# Refining a minibinder against a DUF4826 family protein

The target was a DUF4826 family protein from Alphaproteobacteria, possibly a single domain of it.

Target sequence: MEEPDQEVEENQWCLSERQRVIDYLLEEGLVHGRVGEWPGWHVHPYVAIWAIESVARPNWVGWWVISGDLPIDYVPCGVDRTPRGALRDIGTLWRTAAAEWSLGREVGDCTVGSDLRHRPALIPLLAARAEILLGWADDPSIWPDL

The binding site combined strand residues, including Trp63, Asp73, Tyr74 and Pro76, with loops around Gly29–Val31, Ser54–Arg57 and Gly108–Thr111. A 69-residue helical minibinder addressed it through its second and third helices.

Starting binder: MIEELKEKINEIKDPKKRKSALQFLDDVIESGLPPEEQLELMIEQLKGMQDEEVAEKYKEIFEKYLKSQ

Every structure and outcome here was computed, not measured, with each effect judged by comparing predicted interfaces. Each trial made replacements in the template, the best design so far, and was ranked against it.

## The two contacting helices

In trial 1, Ser20→Thr/Val28→Ala ranked far worse. In helix 2, Ser20 had hydrogen-bonded to target Trp63, while Val28 had only grazed target Ala56. The variant could not be placed reliably, so its contacts offered no explanation.

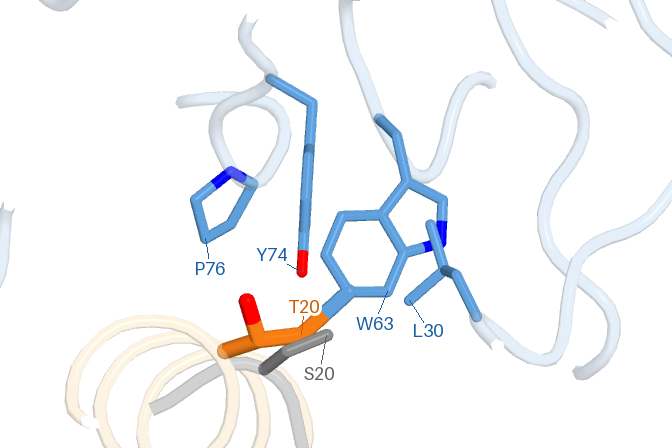
Ser20→Thr near target Trp63 and Tyr74, with the old side chain gray, the new one orange and target residues blue. These views use one predicted model apiece and draw its polar contacts as dashes; a bond that most other predictions lack is treated as absent in the text.

Trial 2, Asp27→Gln/Gln45→Leu/Met49→Asn, sharply decreased predicted affinity and left the pose uncertain. Asp27 had hydrogen-bonded to target Trp60, and Gln45 in helix 3 to the backbone of target Val31; Met49 had made little contact. Leucine's side chain cannot form hydrogen bonds, which may have contributed.

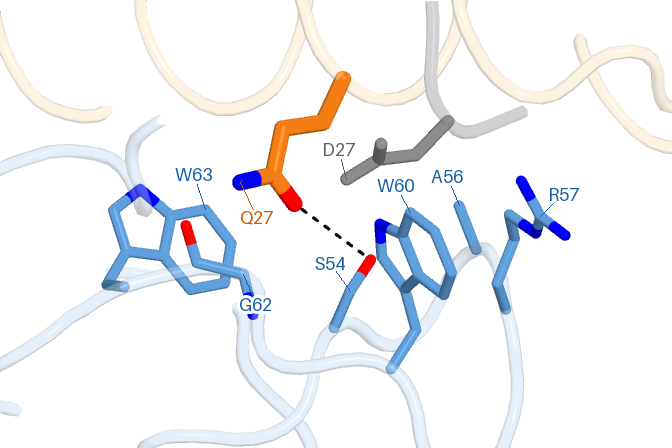
Asp27→Gln near target Ser54, Arg57 and Trp60.

In trial 3, Phe24→Thr/Leu41→Ile/Gly48→Ser ranked better and became the template. Ser48 supplied a hydroxyl that glycine lacks, bonding to the backbone of target Gly29. Thr24 gave up most of phenylalanine's packing on target Val55, Ala56 and Trp63, and Ile41 retained only Ala56. Meanwhile, binder Lys19 gained a salt bridge to target Asp109, and Ser20 switched its bond to target Tyr74. New polar contacts may have outweighed the lost packing, though no replacement was tested alone.

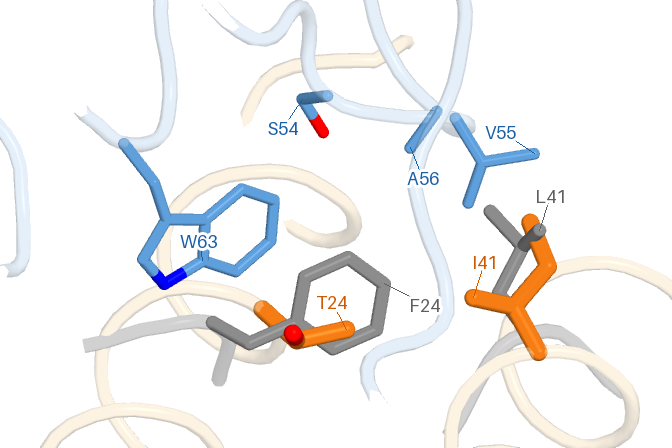
Phe24→Thr/Leu41→Ile beside target Val55, Ala56 and Trp63.

Trial 4, Lys19→Ile/Glu44→Asp/Gln45→Arg, was predicted to bind far worse. Ile19 packed on target Gly108 and Asp109 but could not keep the salt bridge. The binder adopted another pose, with Asp44 leaving target Val31 for Ser54 and Ala56, and Arg45 bonding to the target backbone at Gly62 and Cys77. These new bonds apparently did not compensate for the old arrangement.

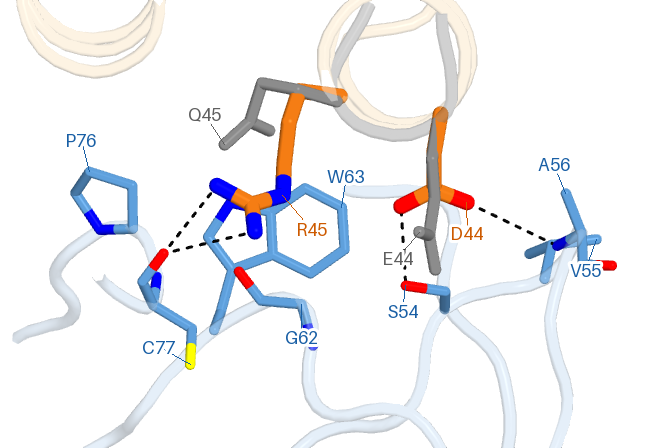
Glu44→Asp/Gln45→Arg near target Ser54, Ala56, Gly62 and Cys77, with the old binder overlaid on the new pose.

With Ser31→Asp/Ile41→Trp in trial 5, predicted affinity decreased steeply, and no dependable pose emerged. Both original residues had packed on target Ala56. A charge and a bulky ring may have been hard to accommodate around that small nonpolar side chain.

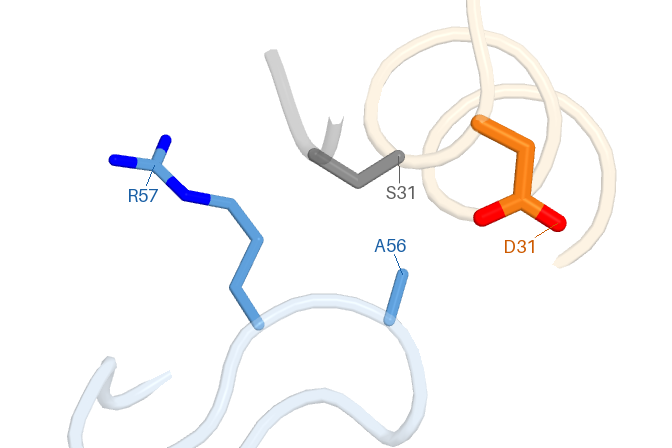
Ser31→Asp near target Ala56 and Arg57, with the variant overlaid on the earlier pose.

Trial 6, Gln23→Glu/Glu30→Asn/Ser48→Gly, ranked far worse. Glu23 still packed on target Trp63, but the shorter Asn30 scarcely reached target Arg57. Both Ser48's and Gln45's bonds to target Gly29 disappeared, suggesting that helix 3 had lost part of its anchorage.

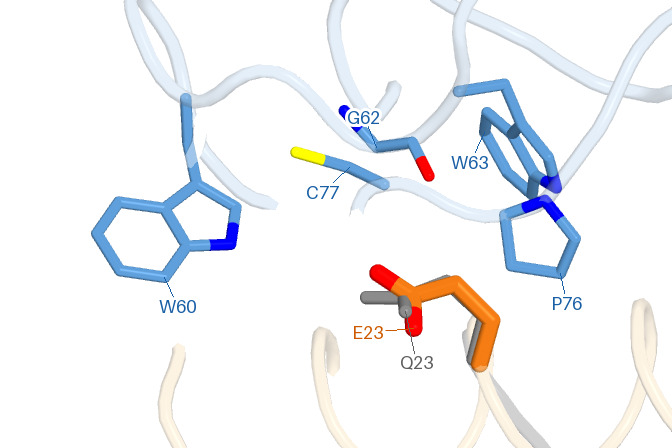
Gln23→Glu near target Gly62, Trp63 and Pro76.

## Around the start of helix 2

In trial 7, Lys16→Glu/Leu33→Gln/Gln45→Tyr was predicted to diminish binding. Lys16 had formed a salt bridge with target Asp73, packed on Tyr74 and bonded to Thr111; a glutamate there would probably be repelled. The pose changed, and none of the new residues held a steady contact, so Leu33's packing on target Ala56 and Gln45's backbone bonds were also lost.

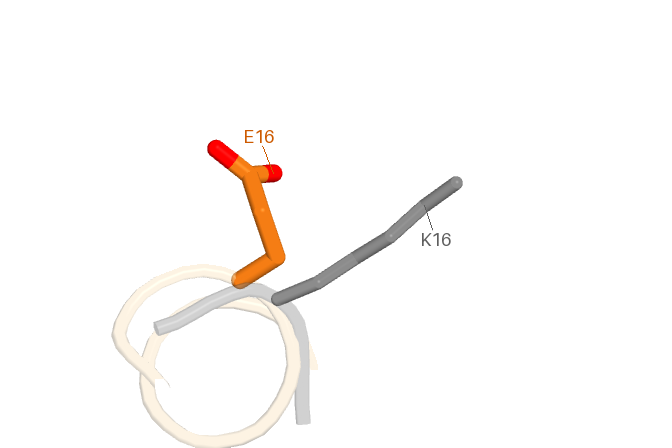
Lys16→Glu, with the old binder overlaid on the new pose and no target residue close enough to draw.

Trial 8, Lys16→His/Glu44→Val/Gln45→Tyr, was predicted to bind far worse, with no trustworthy pose. Histidine, shorter than lysine and mostly neutral, was an unlikely partner for target Asp73. The other replacements altered both residues packing on target Val31, so the cause remained unresolved.

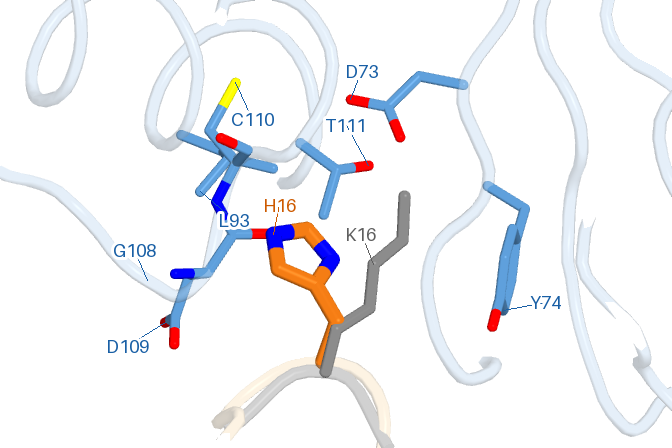
Lys16→His near target Asp73, Tyr74 and Thr111, with the variant overlaid on the earlier pose.

Asp14→Thr/Lys16→Pro, in trial 9, also ranked far worse and could not be positioned reliably. Asp14, in the preceding loop, had no steady target contact. Proline removed lysine's charge and reach, pointing again toward the Asp73 salt bridge, although altered backbone geometry could also have mattered.

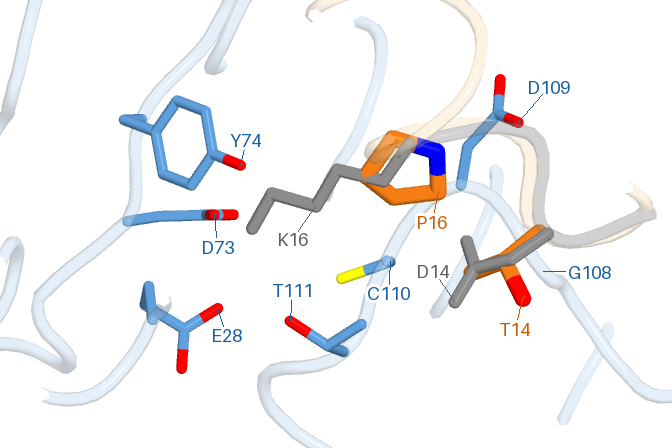
Asp14→Thr/Lys16→Pro near target Asp73 and Thr111, with the variant overlaid on the earlier pose.

## The target's Val31 loop and Trp63 strand

In trial 10, Glu44→Lys/Tyr58→Phe increased predicted affinity and was carried forward. Lys44 packed on target Val31 as glutamate had, and position 58 in helix 4 stayed out of contact. Ser20 gained packing and a bond with target Trp63, while Gln45's bond and Ser48's packing with target Gly29 lapsed. These contacts did not clearly explain the gain; a positive charge may have suited this acidic target.

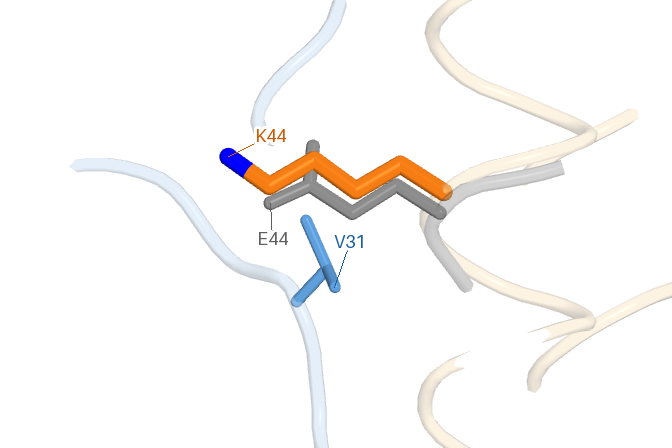
Glu44→Lys beside target Val31.

Trial 11, Ser20→Thr/Gln23→Lys, was predicted to boost binding and became the template. Gln23 had packed only on target Trp63, whereas the longer Lys23 lay against Gly62, Trp63 and Pro76 and bonded to the Gly62 backbone. Thr20 packed on Trp63 and bonded to target Tyr74. The lapsed Gly29 contacts returned, though Asp27 lost its bond to target Trp60 and some packing. Thr20, also present in trial 1, was evidently acceptable in this setting.

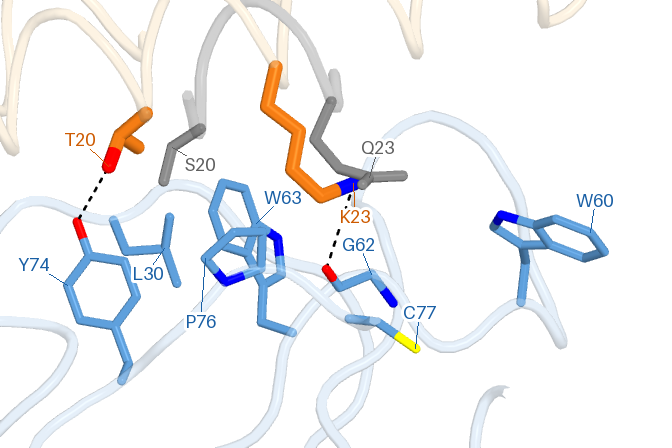
Ser20→Thr/Gln23→Lys near target Gly62, Trp63, Tyr74 and Pro76.

In trial 12, Thr20→Ser/Ser48→Gly/Met49→Leu ranked worse. Ser20 kept the bond to target Tyr74 but, lacking threonine's methyl group, lost the packing on Trp63. Leu49 remained marginal, like methionine. As in trial 6, Gly48 came with the loss of both bonds to target Gly29, supporting a role for the serine hydroxyl.

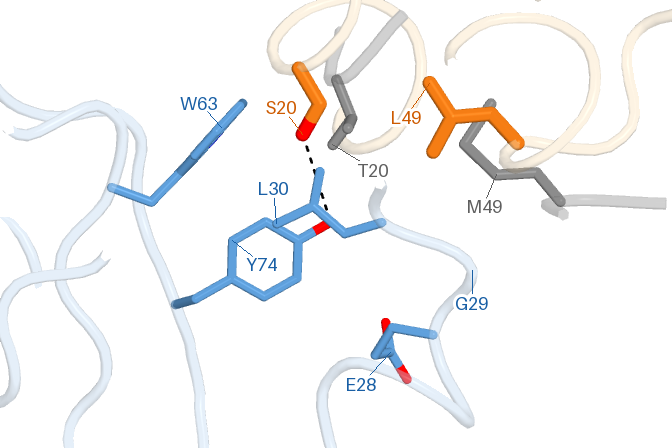
Thr20→Ser/Met49→Leu near target Gly29, Trp63 and Tyr74.

## Along helix 2 and the interface rim

Trial 13, Asp14→Glu/Pro15→Val/Asp27→Gly, greatly decreased predicted affinity. Glu14 stayed out of contact, Val15 lost proline's packing on target Gly108, and Gly27 could not maintain aspartate's bond to target Ser54. The pose shifted, and Lys16 traded target Asp73 for Glu28. The replaced residues may have helped hold the helix in register.

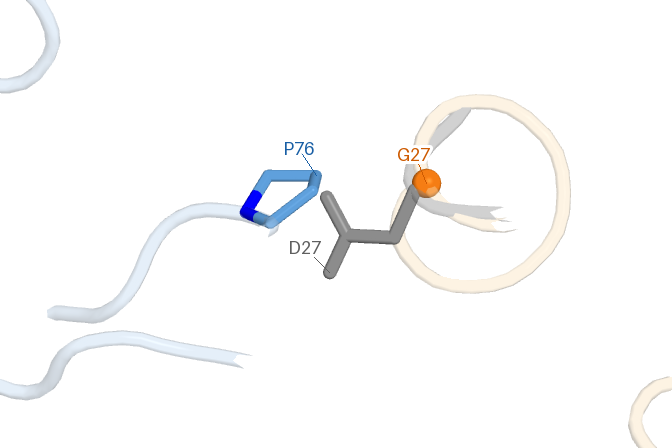
Asp27→Gly near target Pro76, with the old binder overlaid on the new pose.

Trial 14, Lys6→Ile/Lys23→Gln, was predicted to bind worse. Position 6 in helix 1 made no steady contact either way. Gln23 retained only its packing on target Trp63, and Asp27's recovered contacts apparently did not make up the difference. This implicated the loss of Lys23, although an indirect effect from Ile6 remained possible.

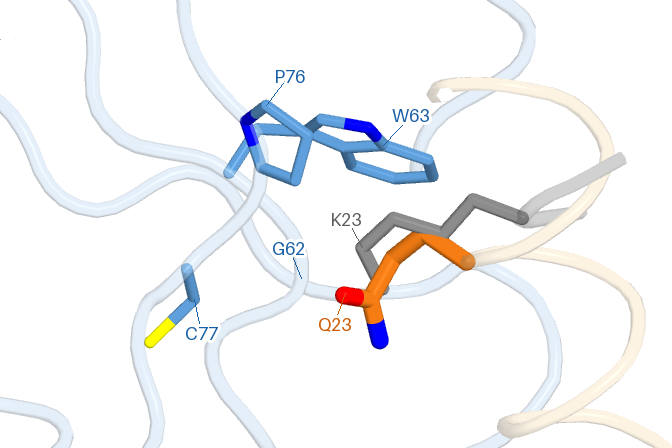
Lys23→Gln near target Gly62, Trp63 and Pro76.

In trial 15, Asp27→Asn/Glu30→Gln/Ser31→Trp ranked far worse, yielding no credible pose. Two negative charges disappeared near target Arg57, and a large ring replaced the serine against target Ala56. Crowding or weaker charge attraction could have been responsible.

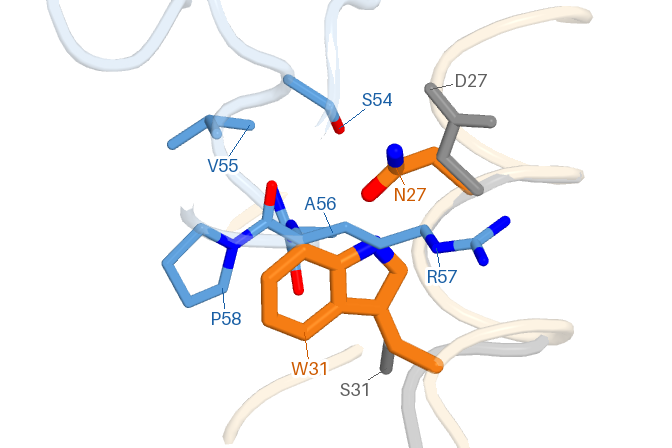
Asp27→Asn/Ser31→Trp near target Ser54, Ala56 and Arg57, with the variant overlaid on the earlier pose.

Trial 16, Lys13→Glu/Val28→Ala, left predicted affinity about the same, and the template stayed. Loop position 13 had no steady contact before or after. Ala28 gave up most of valine's packing on target Ala56, suggesting that this contact contributed little.

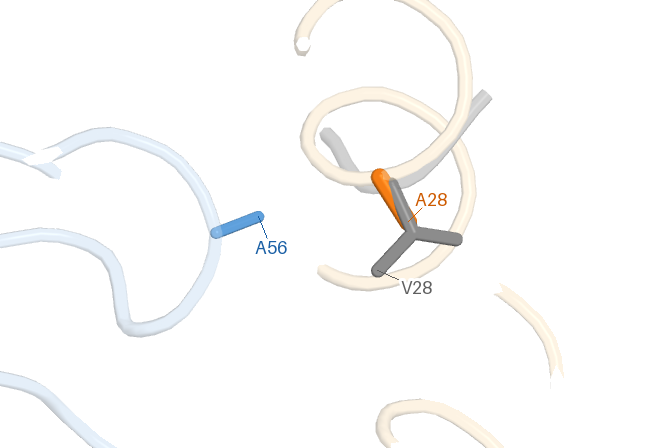
Val28→Ala beside target Ala56.

Lys23→Leu/Asp27→Glu, in trial 17, was predicted to diminish binding. Glu27 preserved the bond to target Ser54, but Leu23 packed only on target Pro76, and Val28 lost contact with target Ala56. Like glutamine, leucine did not reproduce lysine's bond to the target's Gly62 backbone, suggesting that both length and an amino tip mattered.

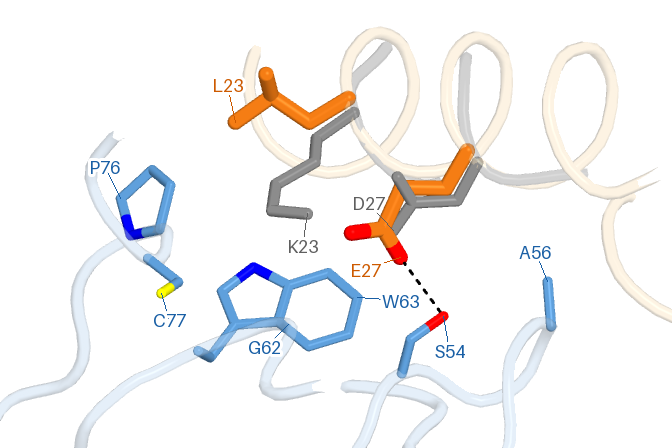
Lys23→Leu/Asp27→Glu near target Ser54, Gly62, Trp63 and Pro76.

In trial 18, Ile41→Val/Lys44→Arg/Met49→Phe ranked about level with the template and was not adopted. Val41 packed on target Val55 instead of Ala56, Arg44 kept the contact with target Val31, and Phe49 packed on target Gly29, which methionine had only brushed. Lys19 lost packing on target Asp109. The substitutions were either individually tolerated or offset one another.

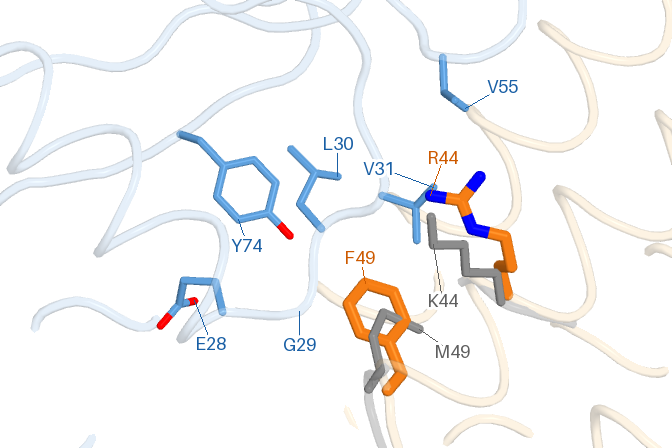
Lys44→Arg/Met49→Phe near target Gly29 and Val31.

## The interface as a whole

The best design came from trial 11. It carried Ser20→Thr/Gln23→Lys/Phe24→Thr/Leu41→Ile/Glu44→Lys/Gly48→Ser/Tyr58→Phe and ranked far better than the start, with a confidently predicted interface.

Final binder: MIEELKEKINEIKDPKKRKTALKTLDDVIESGLPPEEQLEIMIKQLKSMQDEEVAEKFKEIFEKYLKSQ

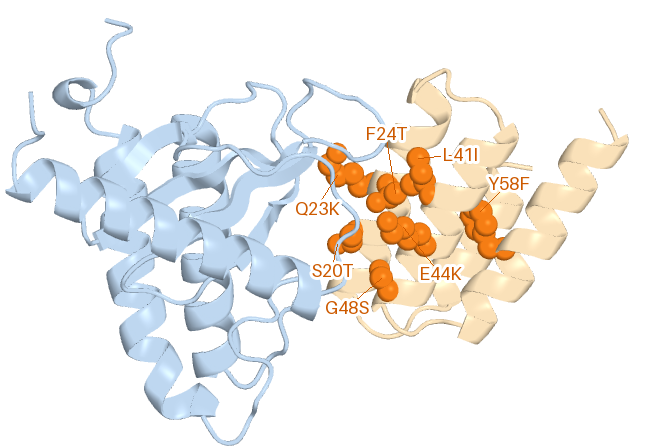
The final complex, with the target pale blue, the binder pale orange and side chains that differ from the start as orange spheres.

Because replacements came in groups, individual preferences remained inferences. On binder helix 2, the predictions favored lysines at 16 and 19 to pair with target Asp73 and Asp109, and Lys23 to span target Trp63 and Pro76 while bonding to the Gly62 backbone. Thr20 combined packing on Trp63 with a bond to target Tyr74, and Asp27 supplied a polar partner for target Ser54.

On helix 3, they favored Gln45 and Ser48 as hydrogen-bonding partners for the target's Gly29–Val31 backbone, with a long basic side chain at 44. Around target Ala56, they favored modest side chains: serine at 31, and isoleucine or valine at 41.

The predictions argued against removing the lysines at 16, 19 or 23, giving up the backbone bonds from 45 and 48, or placing bulky rings at 31 or 41.